# Mutational analysis of a minibinder against a tetratricopeptide repeat protein

The target was a tetratricopeptide repeat protein from Actinomycetes.

Target sequence: MGAIAGAEQLLTDQLRLLGADHSDTLINRGNLAAWRGDSGDPAGAVAACEQLLADQLRILGPDHPDTLKVRANLAMSRGQVGDPAGAVAAFEQLLVDRGRILGPEHPSTALTRKHLAHWQRRVPPR

Starting binder sequence: MKEELLDLIQDEDEAEEARELFDEVDEDNDEDSLFRLFRFLEQDPGLSDEDIEAFEEFIEEFMDNQ

Here is the predicted structure of the unmutated complex.
């Protein structure tokens, strides 16, 4: 029941023992952000993903698969707070980048197409 | 099928999360439940590319069946 509280305590310990730039610390921050979004706090997920993305761009670079995963979570969280057009734009860019970096048939690229279609259906017609 | 996919997740806490997400799809049968499964696939570092592909195929078949 307290998965978020447990992950927050683990994050505190990771920051002390491993440091902010350690891969395990970054992974836990991503999981915590996703859990907040799934638990009915998509605005909190947006904020966490924005902070994590800035750090992962600095630490891992823009083409790192983990950085791309955070971009996907940020896009999903923006859609959840009521910006499906913003989610579509973000997933369109992510699809191009994942296709270039990982390949057009990579499972993560295929997953990006599914996210894009989901949010496209939620954009009001114009 | 679902049980075989859940067995691919070796971390017990992550497998339980996935099981709960699949149970939500069975109970609610709506796009929000399916969206949480797709989100899980993005964030779970314990799944290989092959495991992600297997989950994607299963979710597509489930959506086609309603």

All structures, and every gain, loss or retention of binding, were computed rather than measured.

## Binder helix 3 and the center of the site

The first variant was F38A+Q43L. In the starting binder, F38 lay against target L111, K114 and H115, and Q43 against target A34. Predicted affinity rose sharply, and this variant became the incumbent. A38 only grazed target H115, L43 settled on target N73, and binder F35 shifted from target M76 and W119 to K114 and H115. Removing one ring may have made room for the other, but the effects of the two mutations were not separated.

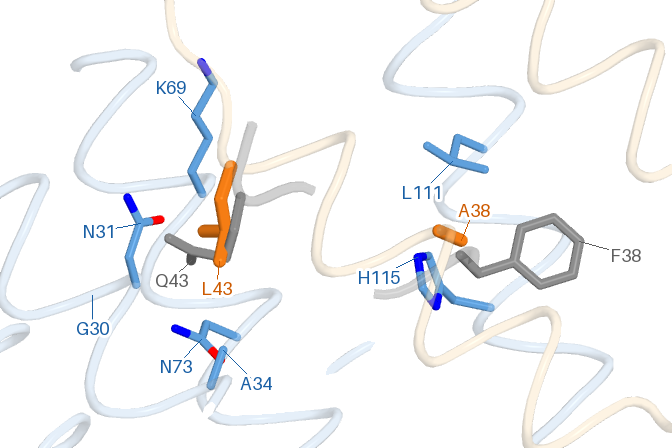
F38A+Q43L, with old side chains in gray, new ones in orange and target residues, including A34, N73, L111 and H115, in blue. Throughout, dashed lines are the polar contacts of just the one model drawn; the text goes by what most predictions agree on, which may be fewer bonds.

E42A removed a glutamate that formed a salt bridge with target R98, hydrogen-bonded to target H115 and touched target L111. Computed binding went down steeply. The binder could no longer be placed reliably, probably because alanine can make neither polar interaction.

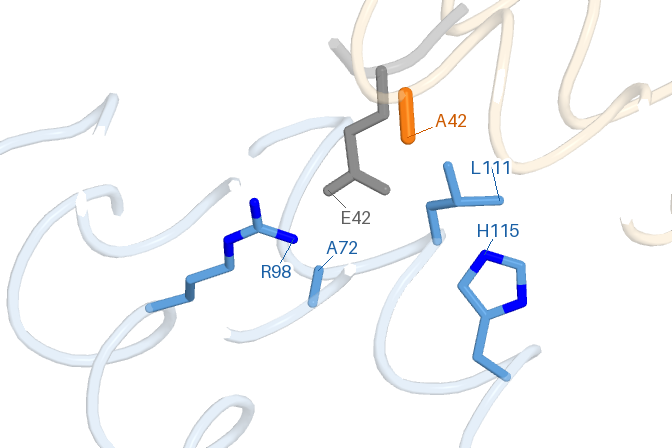
E42A beside target A72, R98, L111 and H115.

L43R replaced the leucine resting on target N73. The variant ranked far below the incumbent and had no well-defined binding mode. A long, positively charged side chain may be hard to accommodate near target K69.

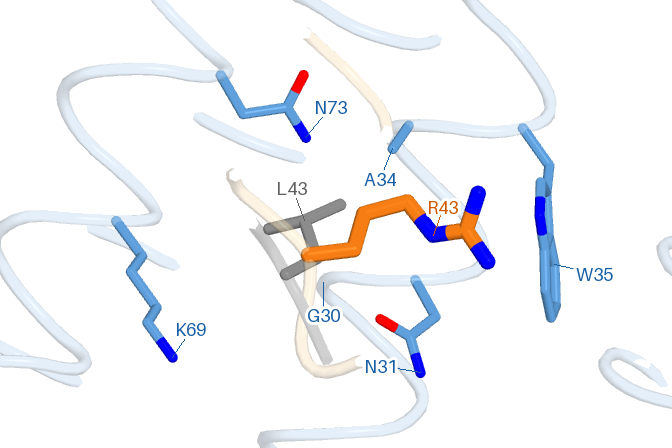
L43R with target A34, K69 and N73 among the surrounding residues.

R36D reversed the charge of a residue lying against target D38. It was predicted to be severely damaging. No dependable complex emerged, plausibly because the new carboxylate and target D38 would repel each other.

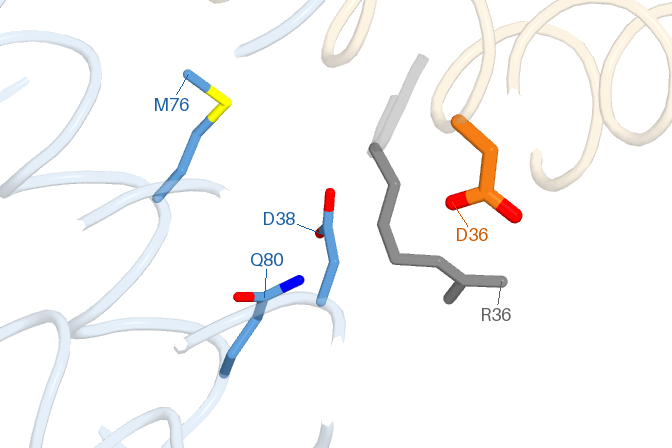
R36D near target D38, M76 and Q80.

## Helix 4 and the region around target K114

E20P+E60M altered E20 in helix 2, which had no stable target contact, and E60 in helix 4, which formed a salt bridge with target K114. Predicted affinity fell a long way, and the binder's position became uncertain. Proline may have disrupted helix 2, the lost charge pair may have mattered, or both.

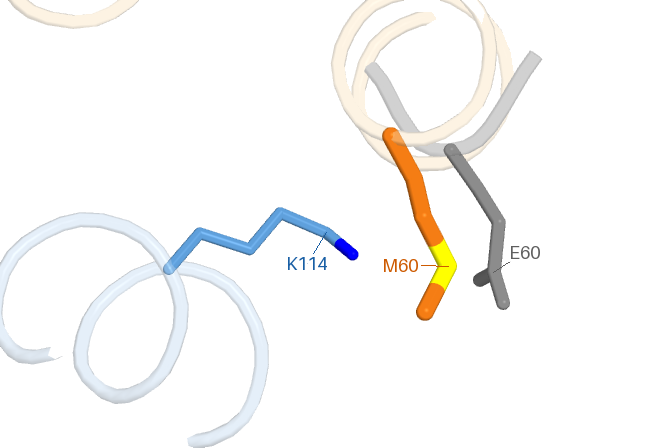
E60M next to target K114.

D44M+I59V changed a loop aspartate that brushed target K69 and an isoleucine that leaned on target K114. The pair ranked much lower, with no trustworthy bound structure. Valine's shorter reach and a change in loop conformation were both possible causes.

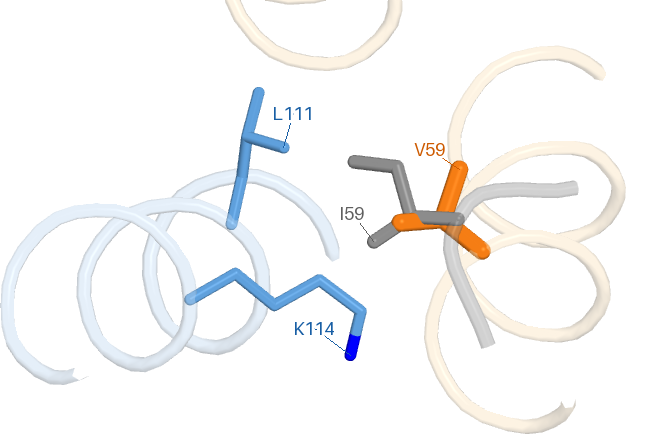
I59V with target L111 and K114.

In F35T+E56D, the original phenylalanine contacted target K114, H115 and H118, while the glutamate touched target A110 and paired with the charge of K114. Computed binding dropped heavily, and the interface was left unresolved. Threonine cannot cover the surface that an aromatic ring does, although shortening the acid could also have contributed.

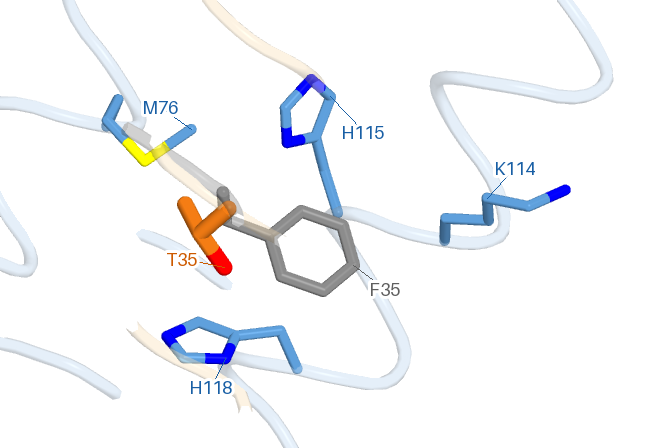
F35T among target M76, K114, H115 and H118.

## Polar and nonpolar contacts along helix 3

E42N+D49Y replaced two acids: E42, which engaged target R98, L111 and H115, and D49, which hydrogen-bonded to target H106. The combination was predicted to be highly damaging and gave no reliable placement. As with E42A, losing the carboxylate at position 42 might have been enough, so the effect of the tyrosine remained unknown.

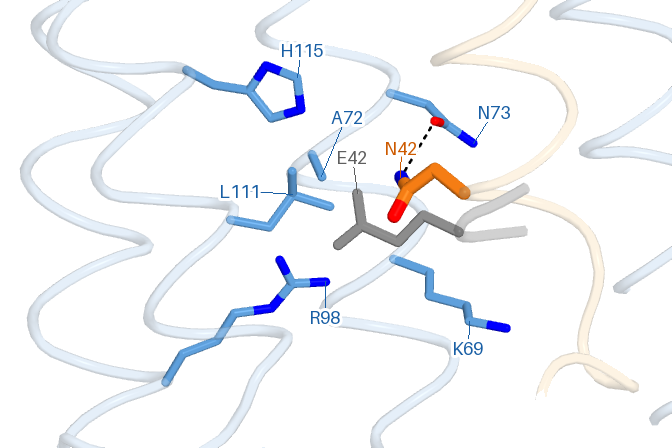
E42N with nearby target residues, including R98, L111 and H115.

D32Q+F35K removed an aspartate paired with target R122, along with the ring that lay on target K114, H115 and H118. This variant ranked far lower, and its contacts could not be assigned with confidence. Losing an acid while adding a lysine probably suited this basic stretch of the target poorly.

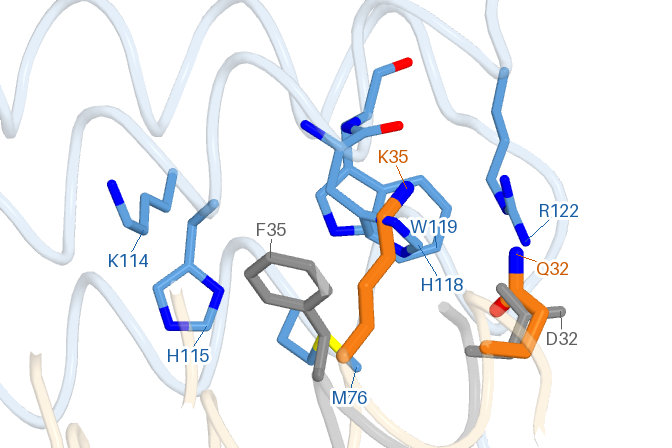
D32Q+F35K, overlaid on the earlier design's pose, with target K114, H115, H118 and R122.

E31A+D49K affected E31, which hydrogen-bonded to target H118 and formed a salt bridge with target R121, and D49, the partner of target H106. Predicted affinity fell sharply. No clear binding mode remained, perhaps because polar contacts at both ends of the site were removed together.

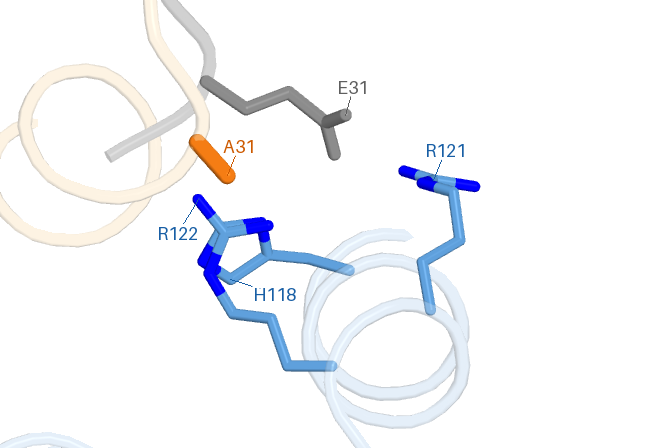
E31A, superposed on the earlier design's pose, beside target H118, R121 and R122.

F35Y+L43R added a hydroxyl to the ring on target K114, H115 and H118, and again replaced the leucine on target N73. Computed binding went far down, with no credible arrangement of the two chains. Because L43R had done the same alone, the result said little about tyrosine.

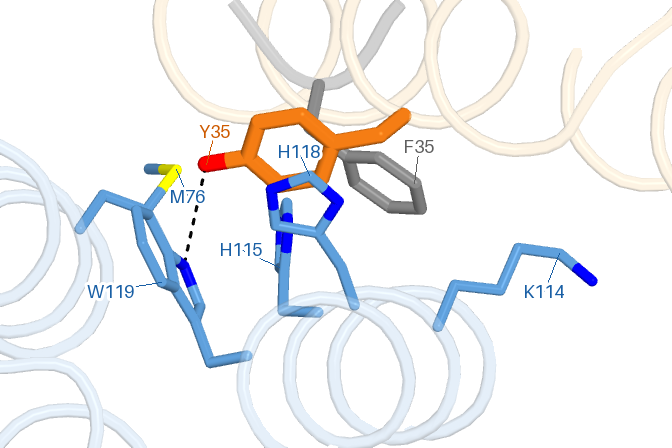
F35Y surrounded by target M76, K114, H115, H118 and W119.

L43M+M63Q exchanged the same leucine on target N73 and a helix 4 methionine that just reached target R121. The pair was predicted to be tolerated, ranking about level with the incumbent, and was not kept. M43 touched target G30 and A34 as well as N73, while Q63 only skimmed target K114 and R121. Methionine appeared able to stand in for leucine as a flexible, nonpolar side chain.

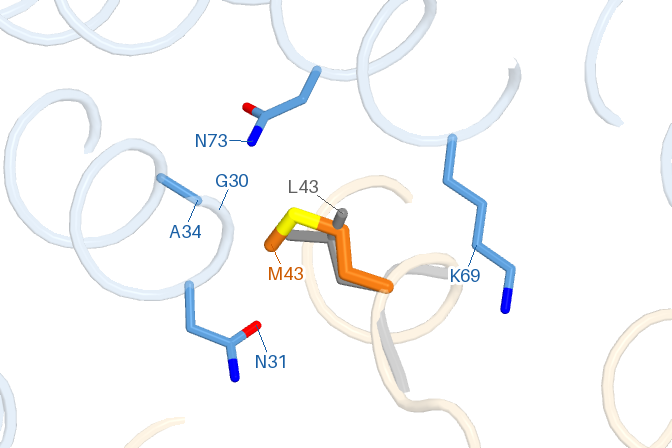
L43M with target G30, N31, A34, K69 and N73.

## Helix 4 along target P107 to K114

E53Q removed the charge from a side chain lying on target P107. Predicted affinity rose, and the mutation joined F38A+Q43L in the incumbent. Q53 kept the same contact, while binder R36 gained a salt bridge with target D38 and binder F40 reached target A34. A neutral amide may be easier than a carboxylate to hold against proline, though the local contacts did not explain the gain.

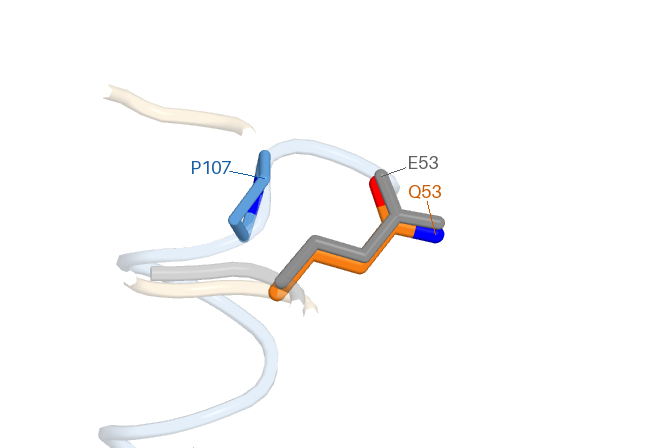
E53Q against target P107.

E56Q made the same substitution in a residue that touched target A110 and formed a salt bridge with target K114. Computed binding was essentially unchanged, and the incumbent stood. Q56 retained only the contact with target A110. Elsewhere, the two contacts gained with E53Q disappeared, while binder E14 and R39 formed hydrogen bonds to target N31 and the backbone of target N73, respectively. The salt bridge from position 56 seemed dispensable, or its loss was offset.

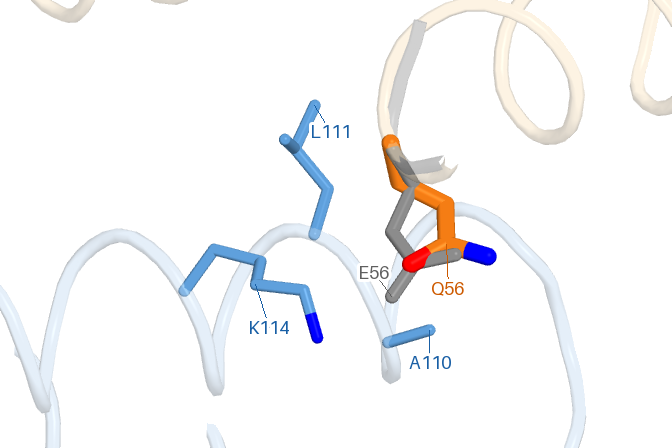
E56Q alongside target A110, L111 and K114.

## The middle of helix 3

D11E+F35H lengthened a loop residue that lightly touched target W35 and replaced the ring on target K114, H115 and H118. The variant ranked much lower and could not be positioned with confidence. The smaller, more polar histidine was the likelier cause, in line with the other F35 variants, although each carried a second mutation.

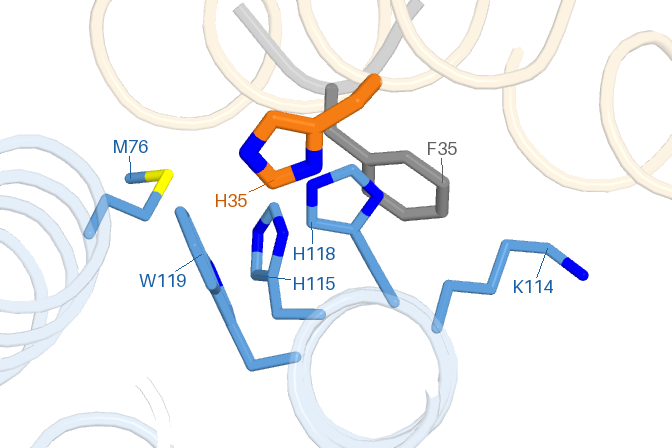
F35H with target M76, K114, H115, H118 and W119.

L34F+L43Q enlarged a residue with no consistent target contact and returned the leucine on target N73 to its original glutamine. Predicted affinity fell steeply, leaving no well-defined complex. This fitted a preference for a nonpolar residue at position 43, but F34 could also have disturbed the binder's own packing.

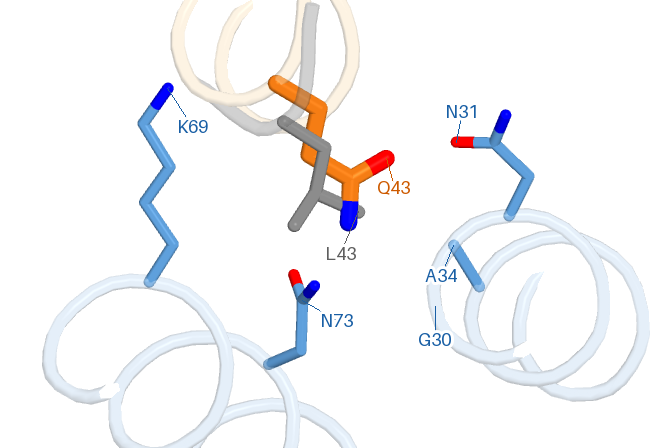
L43Q near target G30, N31, A34, K69 and N73.

E42R reversed the charge of the glutamate that engaged target R98, L111 and H115. The mutation was predicted to be very damaging, and no reliable interface formed. Repulsion from target R98 was plausible, but the alanine and asparagine variants suggested that losing the glutamate was costly in itself.

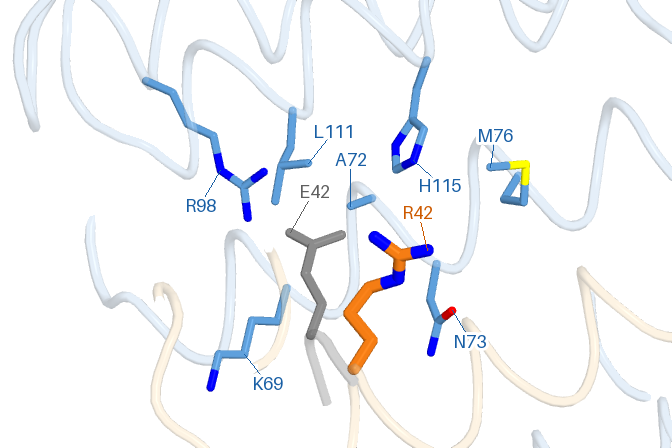
E42R amid target residues including M76, R98, L111 and H115.

## Nonpolar contacts near target P107, W35 and R121

I52L moved the branch point of a side chain that rested on target P107. Computed binding went up, and the mutation was carried forward. L52 now lay against target L111, as did binder E56, while binder D49 met target P107 and binder E14 hydrogen-bonded to target N31. Leucine's shape probably seated helix 4 better, outweighing losses that included the salt bridge between binder R36 and target D38.

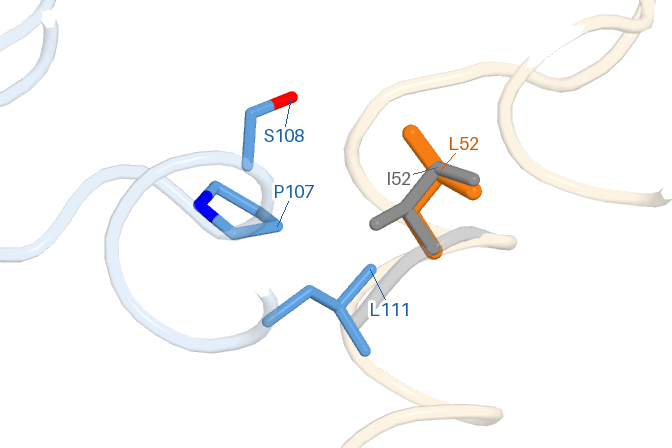
I52L beside target P107, S108 and L111.

F40V+M63F removed a ring that touched target W35 and added one where methionine had only grazed target R121. The pair was predicted to be advantageous and entered the incumbent. V40 made no lasting target contact, whereas F63 lay against target R121. Binder D13 reached target A3 and the R36 salt bridge returned, although binder E14 lost its hydrogen bond. Aromatic rings pair well with arginine, which may account for the gain, but neither mutation was tested alone.

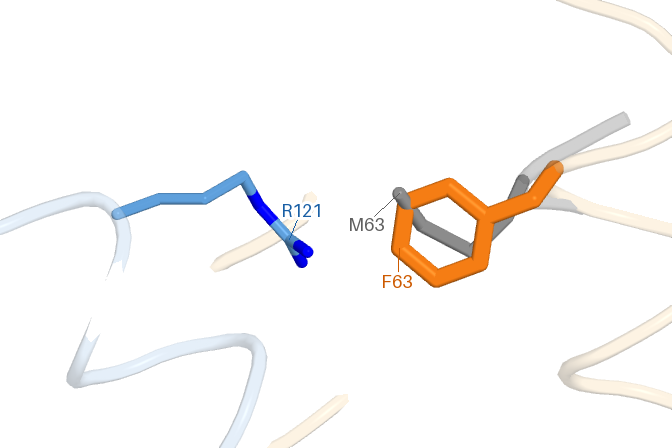
M63F next to target R121.

## The interface as a whole

The best design carried F38A+F40V+Q43L+I52L+E53Q+M63F. It ranked far higher than the starting binder, and its interface was predicted with confidence.

Final binder sequence: MKEELLDLIQDEDEAEEARELFDEVDEDNDEDSLFRLARVLELDPGLSDEDLQAFEEFIEEFFDNQ

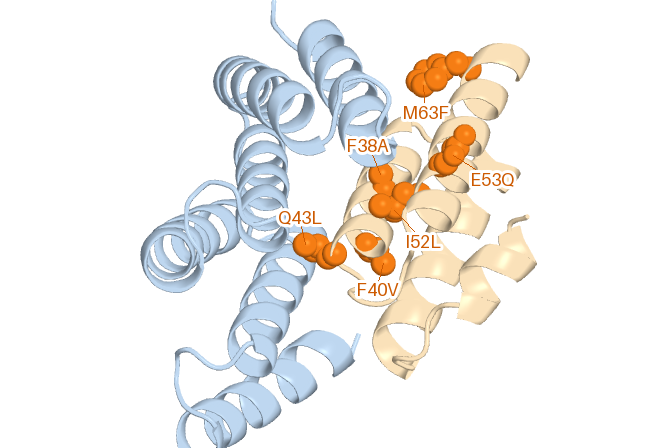
The final complex, with the target in pale blue, the binder in pale orange and side chains that differ from the start as orange spheres.

The predictions favored a binder whose helix 3 matched the target's charges. Single mutations gave the firmest support for glutamate at position 42, near target H115 and R98, and for keeping arginine rather than an acid at 36, opposite target D38. In the final model, E42 kept its hydrogen bond to target H115, though not its salt bridge with R98. Binder R39, never varied, also paired with target D38 and hydrogen-bonded to target N73, S77 and Q80. Acids at 31, 32, 49 and 60 faced target R121, R122, H106 and K114, respectively, but were tested only in double mutants.

Among the uncharged contacts, the predictions favored phenylalanine at 35 with a small residue at 38, and leucine or methionine at 43. On helix 4 they favored leucine at 52, glutamine at 53 and, in combination with valine at 40, phenylalanine at 63. Position 56 tolerated glutamine. The changes to avoid, by these predictions, were loss of the glutamate at 42, an acid at 36 and arginine at 43 and, less certainly, replacement of F35 or removal of the outlying acids.